Designing a nanobody against a HigA family antidote protein

The target was an addiction module antidote protein of the HigA family, from Bacteroidota, possibly a single domain of it: MKKLRNISPGEVLQEEFLKPLNISQAKISKELGITPTRISEIINGNRRISADTAVRLSAFFGNSPKFWLGLQNDYEIENELIKNSFDLKQINRLKIGDFIKF

The starting nanobody, numbered sequentially along its chain, was: QVQLVESGGGLVQAGGSLRLSCAASGRTDSINTIGWFRQAPGKEREIVGAIKWQIGITYYADSVRGRVTISRDYAQNTVYLQMNSLKPEDTAVYYCAAEVRFSRKWPKSPEDYGYWGQGTQVTVSS

Computed backbone of the complex, before any changes:
């Protein structure tokens, strides 16, 4: 079973929103009141989607800010799991049941 | 973490119309695509059409093109399948399904969808 590539929120914005709706980066930059540089950095994966950006995107597209923040969270979590897999294996799972038995 | 419930199935005369509903609950903000599938007796599930949940763009299979319309009410977490000019060969169990993974292509196979409703029977009499 092949593992899916970790897709950035910026790639989702470009491929699932801008391209299908025929919206340029210049147009969305103007509509959101965000510089074209900031938009291009998000699309290229070099800038995270902040809560401020998520709310602006949601106001424009009519969807939930939690959609954008969820994409960002999932992206960052997957990257951390890949980046720090050895260190994470060193962490012992807390055994909640041991605390409750007494 | 998405639950789907279809409704609106029933018996209808050939040439008639029927509107199916798919109510989504749970983590609905994560949905990319809602698809409508059907399964006639003895056949495989086949796509009827799909909607990109976040932007409302639709896809329709060739076998139903021009006879069905998919729409959504984003605020009510509901997708509709309007079927017109129904034929006896449209008789099937109809399912809605949700894809939460992102793809640049329309998910057209049942394997692309992770969450499924229980289905609603549509019977078209001649």
């Amino acid at each position: 079973m092949k593992k899916l590539r970790n897709i950035s929120p910026g790639e989702v914005l470009q491929e699932e929103f801008l391209k299908p709706l025929n919206i340029s980066q210049a147009k969305i930059s103007k509509e959101l009141g965000i510089t074209p540089t900031r938009i291009s950095e998000i699309i290229n994966g070099n800038r995270r989607i902040s809560a401020d950006t998520a709310v602006r995107l949601s106001a424009f597209f009519g969807n939930s800010p939690k959609f954008w923040l969820g994409l960002q969270n999932d992206y960052e979590i997957e990257n951390e799991l890949i980046k720090n897999s050895f260190d994470l294996k060193q962490i012992n799972r807390l055994k909640i049941g041991d605390f409750i038995k007494f | 973490q998405v639950q789907l419930v279809e409704s609106g199935g029933g018996l209808v005369q050939a040439g008639g119309s029927l509107r199916l509903s798919c109510a989504a609950s749970g983590r609905t903000d994560s949905i990319n695509t809602i698809g409508w599938f059907r399964q006639a007796p003895g056949k495989e599930r086949e796509i009827v059409g799909a909607i990109k949940w976040q932007i409302g763009i639709t896809y329709y299979a060739d076998s139903v093109r021009g006879r069905v319309t998919i729409s959504r009410d984003y605020a009510q977490n509901t997708v509709y399948l309007q079927m017109n000019s129904l034929k006896p060969e449209d008789t099937a169990v109809y399912y809605c399904a949700a894809e939460v993974r992102f793809s640049r292509k329309w998910p057209k196979s049942p394997e692309d969808y992770g969450y499924w409703g229980q289905g609603t029977q549509v019977t078209v009499s001649s």

All structures and effects on binding described here came from computation, not from laboratory tests.

Candidate 1. We began with R101Y in the binder's CDR3, where the arginine rested against target L4. The variant was predicted to bind about as strongly as the starting design, which remained the reference. The tyrosine found no steady partner, so the L4 contact seemed to be worth little.

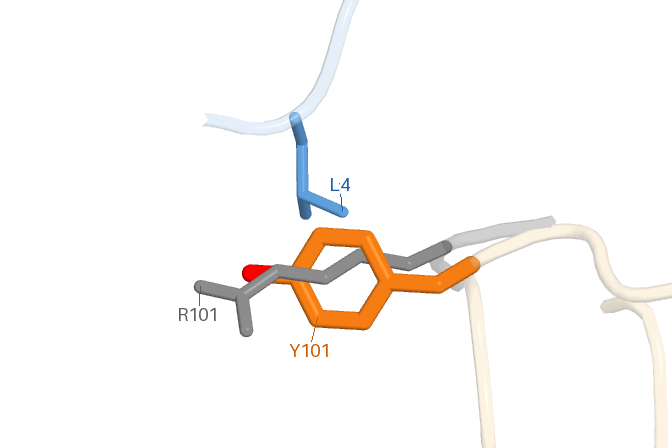
R101Y near target L4, with the old side chain in gray, the new one in orange and target residues in blue. These views use one predicted model apiece and draw its polar contacts as dashes; the text counts only contacts that most of the models share.

Candidate 2. Next door, F102L replaced a ring that lay against target V12, E16, F67 and L71. The predicted association deteriorated, and the mutation was dropped. The model could not place this variant with confidence, but a leucine may have been too small for that largely hydrophobic patch.

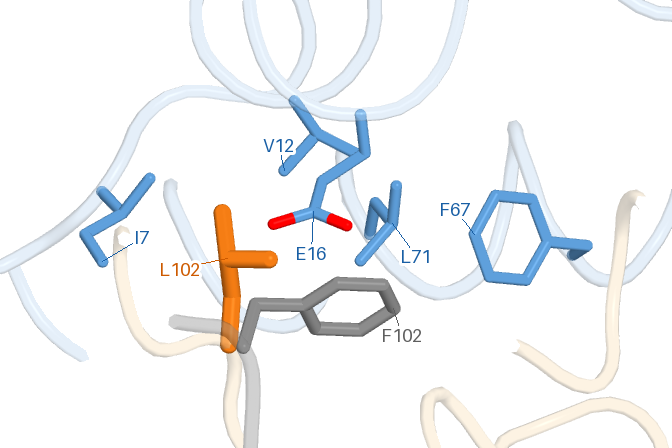
F102L with target I7, V12, E16, F67 and L71.

Candidate 3. F102W+R104G changed the same ring along with a CDR3 arginine that formed a salt bridge with target E11 and touched E15, while lying near the target's positively charged R5. The binder was predicted to bind more tightly and became the reference. W102 lay against target I7, E15 and E16 and hydrogen-bonded to E16, which also gained a hydrogen bond from the binder's N32, while G104 made no steady contact. The larger ring, with its NH donor, may have helped, as may relief of repulsion from R5; the two mutations were not tested apart.

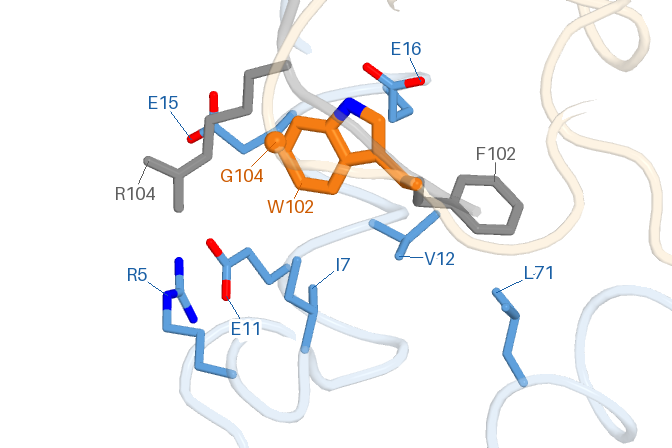
F102W+R104G with target R5, I7, E11, V12, E15, E16 and L71.

Candidate 4. D29Y altered a CDR1 aspartate that leaned on target K66. Predicted affinity improved, and this became the reference. The tyrosine kept the same partner, while binder I55 gained contact with target P20 and binder R101 hydrogen-bonded to the backbone of L4. A ring plausibly covered the lysine's long hydrocarbon stem better than a short acid could.

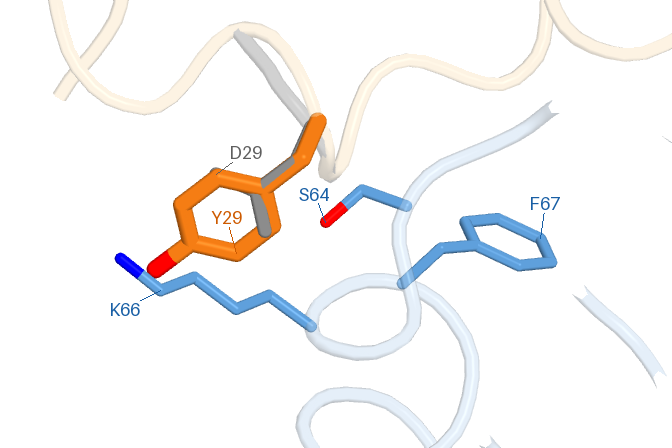
D29Y with target S64, K66 and F67.

Candidate 5. Y29F removed the hydroxyl from the ring resting on target K66. The variant was predicted to bind about as well, and the reference kept its tyrosine. Phenylalanine still met K66, although binder R101 lost its hydrogen bond to L4. Neither that bond nor the hydroxyl seemed important.

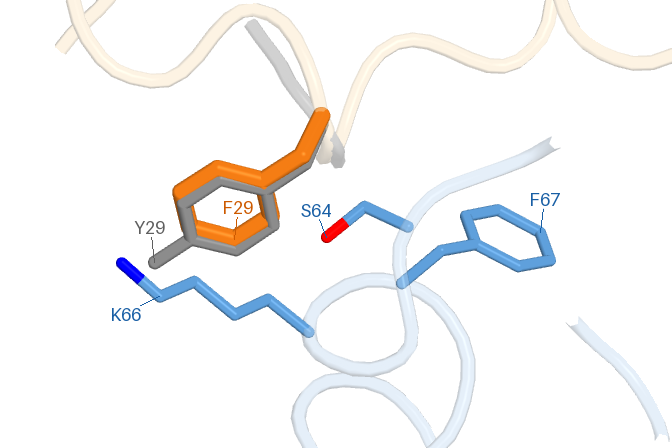
Y29F with target S64, K66 and F67.

Candidate 6. R27Y+I31V changed two CDR1 residues. R27, paired with target D74 at the start, now had no steady partner, and I31 only grazed target F67. The variant was expected to bind less strongly and was set aside. Y27 found no partner, and V31 still brushed F67. The R101 bond to L4 vanished, but that had been harmless in candidate 5, so the contacts did not explain the decline.

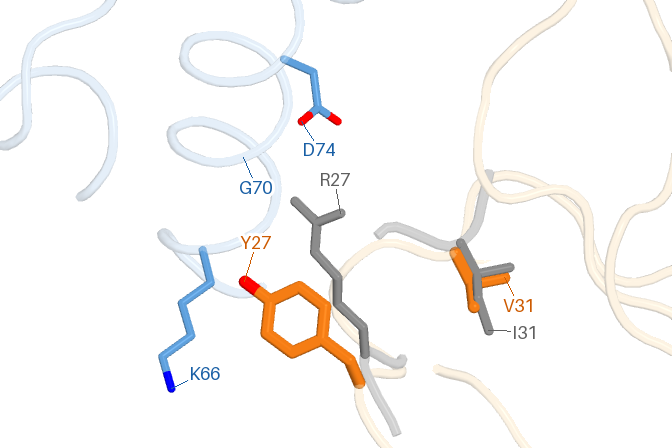
R27Y+I31V with target K66, G70 and D74.

Candidate 7. Also in CDR1, N32F replaced the asparagine that hydrogen-bonded to target E16. The modelled association improved, giving us a new reference. F32 settled against target V12, F67 and L71, the hydrophobic residues that F102 had covered at the start. Burying them again probably outweighed the loss of the asparagine's bond, and of binder R101's links to the L4 backbone and E78.

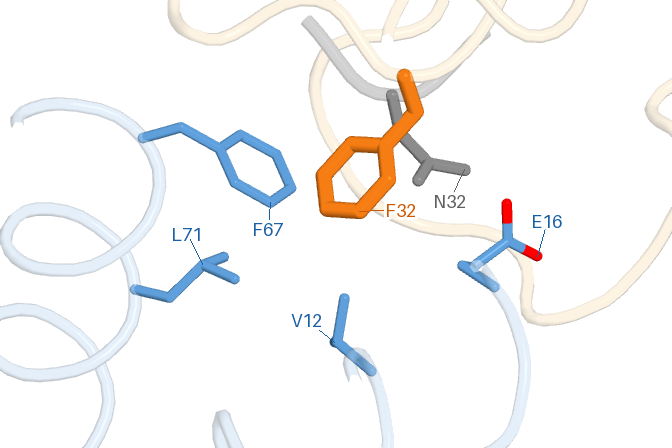
N32F with target V12, E16, F67 and L71.

Candidate 8. S30F+K52H changed a CDR1 serine that skimmed target F67 and a CDR2 lysine that lay against target E16 in a salt bridge. The binder was predicted to bind far less tightly, and both mutations were discarded. F30 reached target G70, H52 hydrogen-bonded to the side chain and backbone of E16, and binder I55 lost P20. A mostly neutral histidine was probably a poor substitute for the charged lysine, though the added bulk at 30 could also have been responsible.

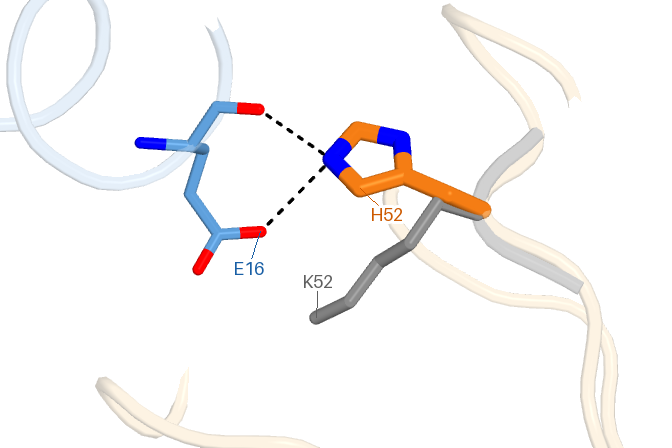
The K52H mutation with target E16.

Candidate 9. W102K replaced the tryptophan that by now spanned target I7, E11, V12, E15 and E16 and hydrogen-bonded to E16. Computed affinity worsened, so the tryptophan stayed. K102 touched only E16, forming a salt bridge, while binder K52 lost its packing there and binder R101 paired with target E78. Even beside these glutamates, charge pairing apparently could not replace a broad ring.

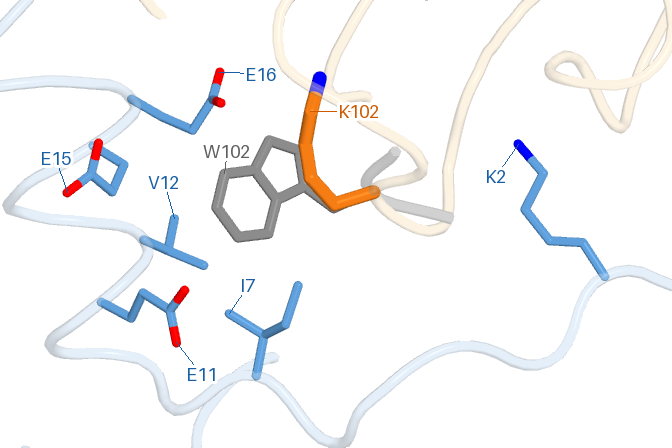
W102K with target K2, I7, E11, V12, E15 and E16.

Candidate 10. Y29F came up again, now alongside F32, with the tyrosine still on target K66. The variant was expected to bind about as well, and the reference stood. Phenylalanine preserved the contact, again suggesting that the ring was the useful part.

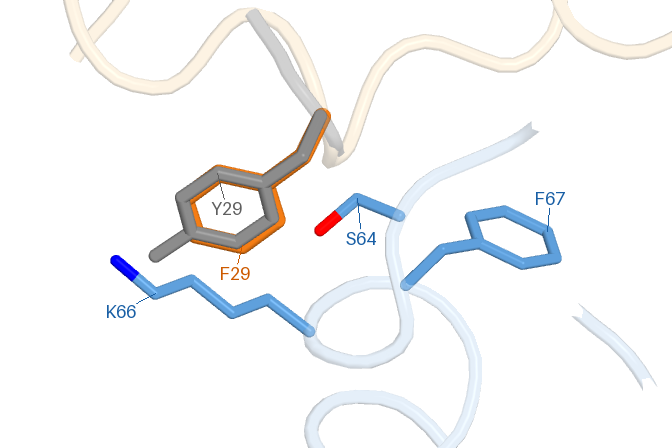
Y29F beside target S64, K66 and F67.

Candidate 11. Y29F+S103G combined that change at target K66 with a mutation of a CDR3 serine that had no steady partner. The variant was predicted to bind about as strongly and was not adopted. F29 stayed on K66 and G103 engaged nothing consistently, so the serine side chain seemed dispensable.

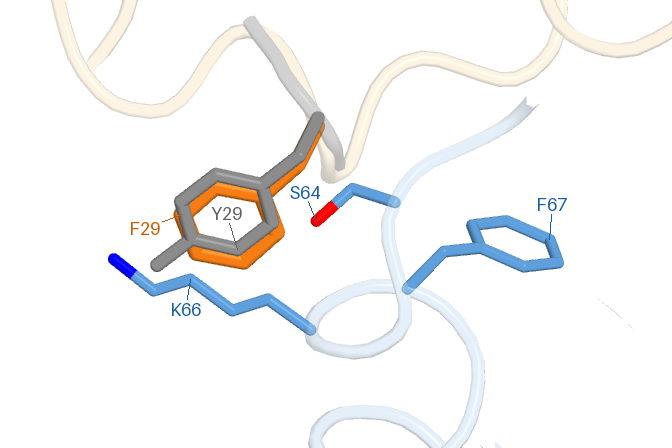
The Y29F mutation with target S64, K66 and F67.

Candidate 12. F32L replaced the ring covering target V12, F67 and L71. The modelled association deteriorated, and F32 was retained. Leucine reached only F67; binder K52 also lost its packing on E16, while R101 gained a salt bridge with target E78. Hydrophobic character alone was apparently insufficient without the reach to span the patch.

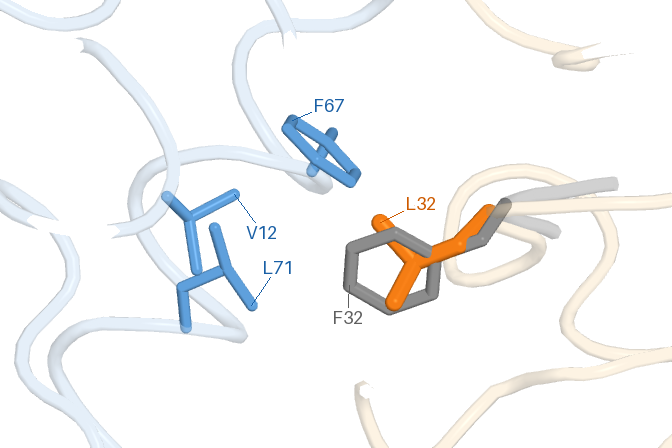
F32L with target V12, F67 and L71.

Candidate 13. G104D added an acid in CDR3, where the glycine had no lasting target contact. The binder was predicted to bind less tightly, so the glycine stayed. The aspartate also lacked a steady partner, leaving no explanation in the contacts. Repulsion from target E11 and E15, which the original arginine had reached, or lost backbone freedom were possibilities.

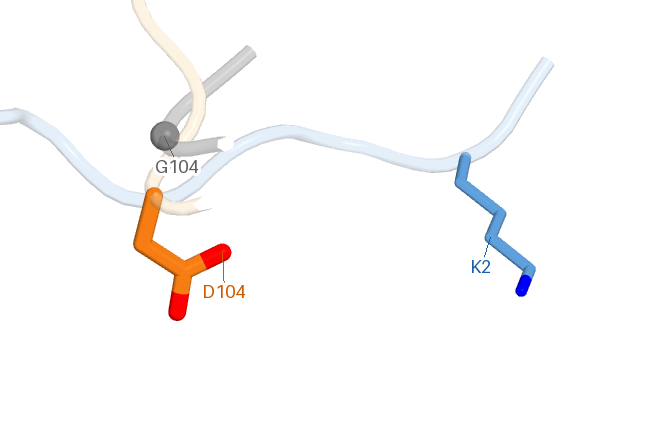
G104D near target K2.

Candidate 14. I57V shortened a CDR2 side chain resting on target P20. Predicted affinity was maintained, and the reference was unchanged. Valine gave up P20 and only brushed L21, suggesting that this contact contributed little.

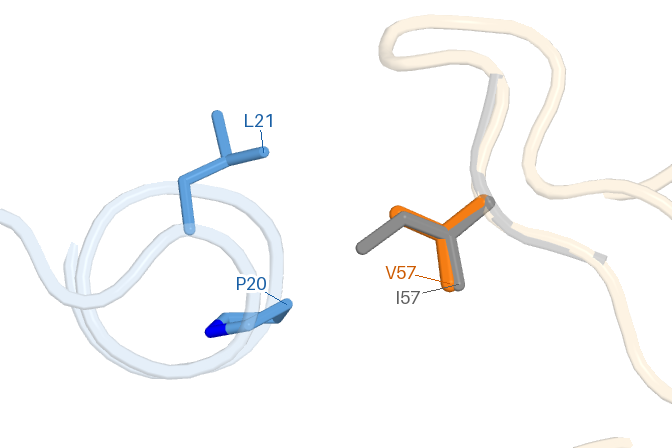
I57V with target P20 and L21.

Candidate 15. S103I enlarged the CDR3 serine that had no regular target partner. The variant was computed to bind about as well and was not carried forward. Isoleucine found no steady contact either; like the glycine tried earlier, it suggested a position outside the working interface.

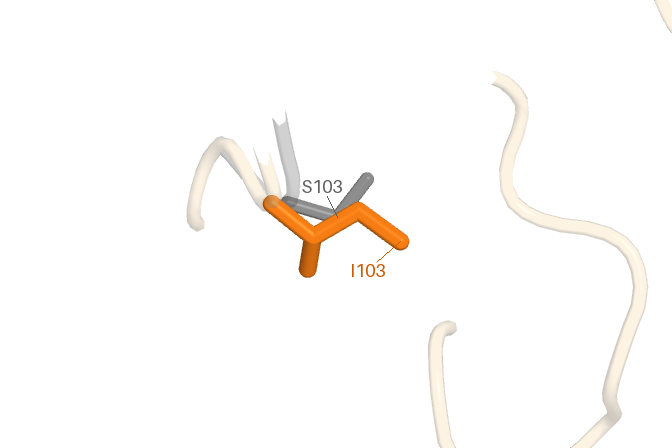
S103I, with no target residue close enough to be drawn.

Candidate 16. I55K+W102V changed the CDR2 isoleucine on target F17, P20 and L21, together with the tryptophan on target I7, E11, V12, E15 and E16. The variant was predicted to bind far less strongly and was rejected. No reliable binding arrangement emerged. Putting a charge on a hydrophobic patch and shrinking the tryptophan could each have hurt, and their effects could not be separated.

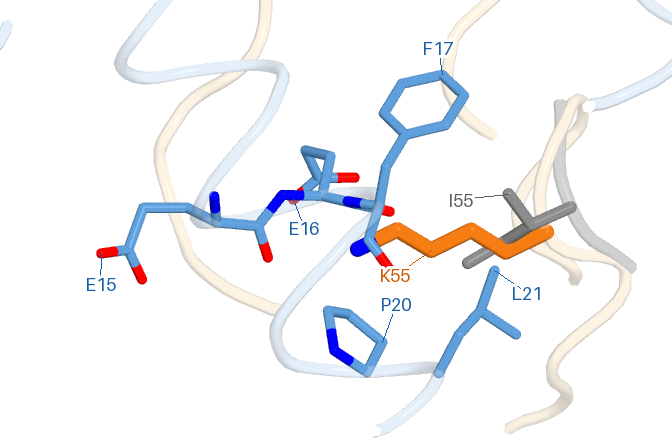
The I55K mutation, with the variant laid onto the earlier design's pose, beside target E15, E16, F17, P20 and L21.

Candidate 17. Q54M+I55W changed that same isoleucine and its CDR2 neighbor, a glutamine that lay against target F17 and F67 and hydrogen-bonded to N63. The predicted association deteriorated sharply, and the reference stood. M54 shifted to target G62 and N63 without the hydrogen bond. W55 kept F17 and L21, reached F61 and bonded to the E16 backbone, but left P20. Elsewhere in the binder, framework Y74 lost target N63 and S64, and K52 lost its packing on E16, while F32 gained E16 and R101 gained E78. Together the mutations probably disturbed how the binder sat.

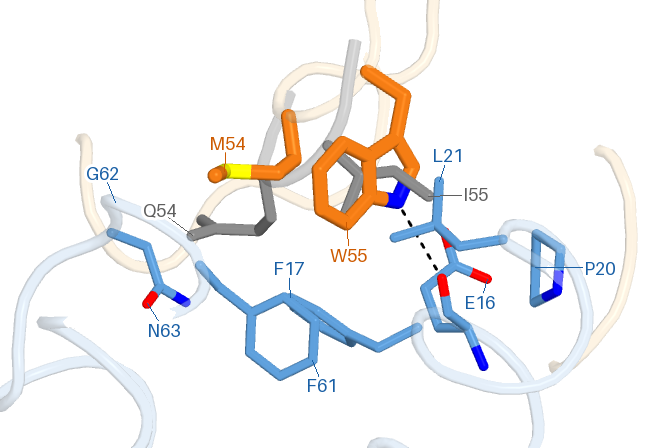
Q54M+I55W with target E16, F17, P20, L21, F61, G62 and N63.

Candidate 18. Y29F+F32L changed the CDR1 rings on target K66 and on target V12, F67 and L71. The binder was expected to bind less tightly, and neither mutation was kept. F29 held K66, while L32 again reached only F67. Given how each mutation had fared alone, the leucine was the likely cause.

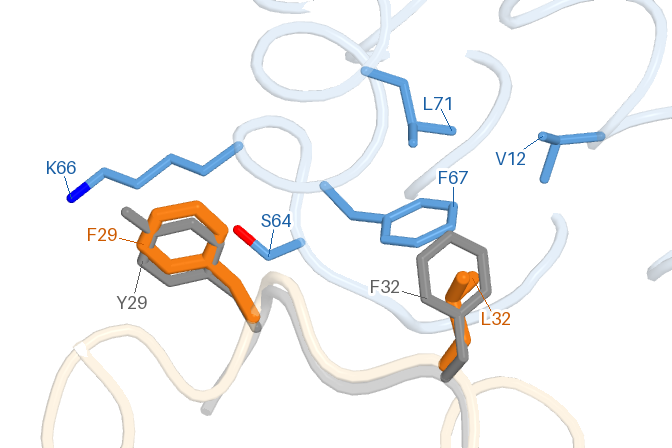
Y29F+F32L with target V12, S64, K66, F67 and L71.

Candidate 19. F32Y+I55H changed the phenylalanine on target V12, F67 and L71 and the isoleucine on target F17, P20 and L21. Modelled affinity worsened, and the reference was retained. Y32 lay against E16 and F67, abandoning V12 and L71. H55 kept F17 and L21 and bonded to the E16 backbone, but lost P20. Both mutations brought polar groups to hydrophobic surfaces, and either could have been costly.

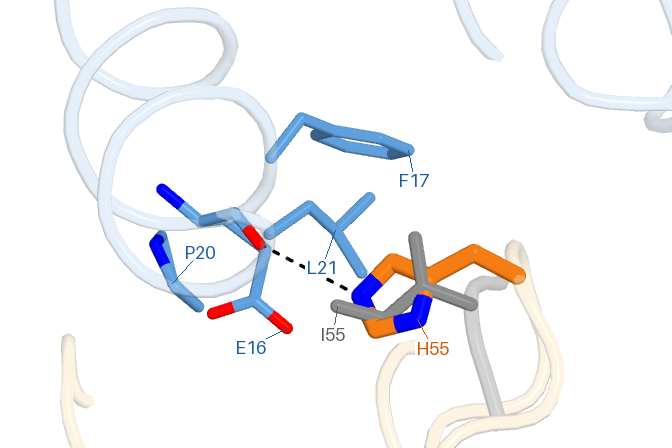
The I55H mutation with target E16, F17, P20 and L21.

The best design overall was candidate 7, carrying D29Y+N32F+F102W+R104G. It had a confidently modelled interface and was predicted to bind far better than the starting nanobody: QVQLVESGGGLVQAGGSLRLSCAASGRTYSIFTIGWFRQAPGKEREIVGAIKWQIGITYYADSVRGRVTISRDYAQNTVYLQMNSLKPEDTAVYYCAAEVRWSGKWPKSPEDYGYWGQGTQVTVSS

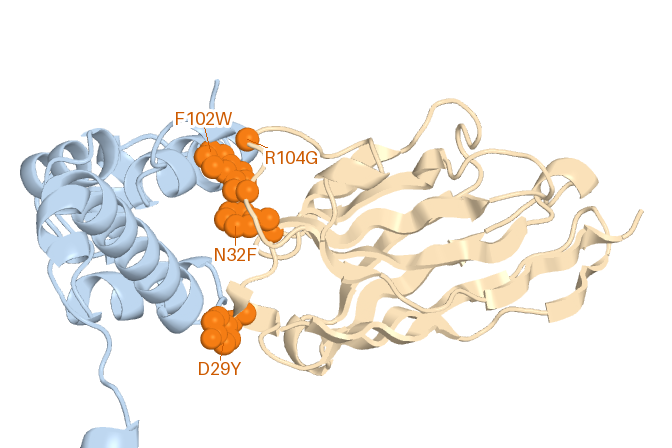
The whole final complex, with the target in pale blue, the binder in pale orange and side chains that differ from the start as orange spheres.

So what did this largely helical site want? The predictions favored aromatic rings matched to particular surfaces: phenylalanine at binder position 32 over target V12, F67 and L71; tryptophan at 102 across target I7, E11, V12, E15 and E16, with a hydrogen bond to E16; and tyrosine or phenylalanine at 29 against target K66.

Around those rings, they favored keeping the binder's K52 paired with target E16, I55 on the hydrophobic F17, P20 and L21, and Q54 on F17 and F67 with its hydrogen bond to N63, although these positions were changed only in combinations. Framework Y74, which met target N63 and the S64 backbone, was never mutated. Binder positions 57, 101 and 103 tolerated the changes tried.

The predictions argued against smaller side chains at 32 and 102, against aspartate in place of glycine at 104 and, less certainly, against charged, polar or bulky replacements at 55. New salt bridges and hydrogen bonds did not rescue candidates that gave up broad packing against this target.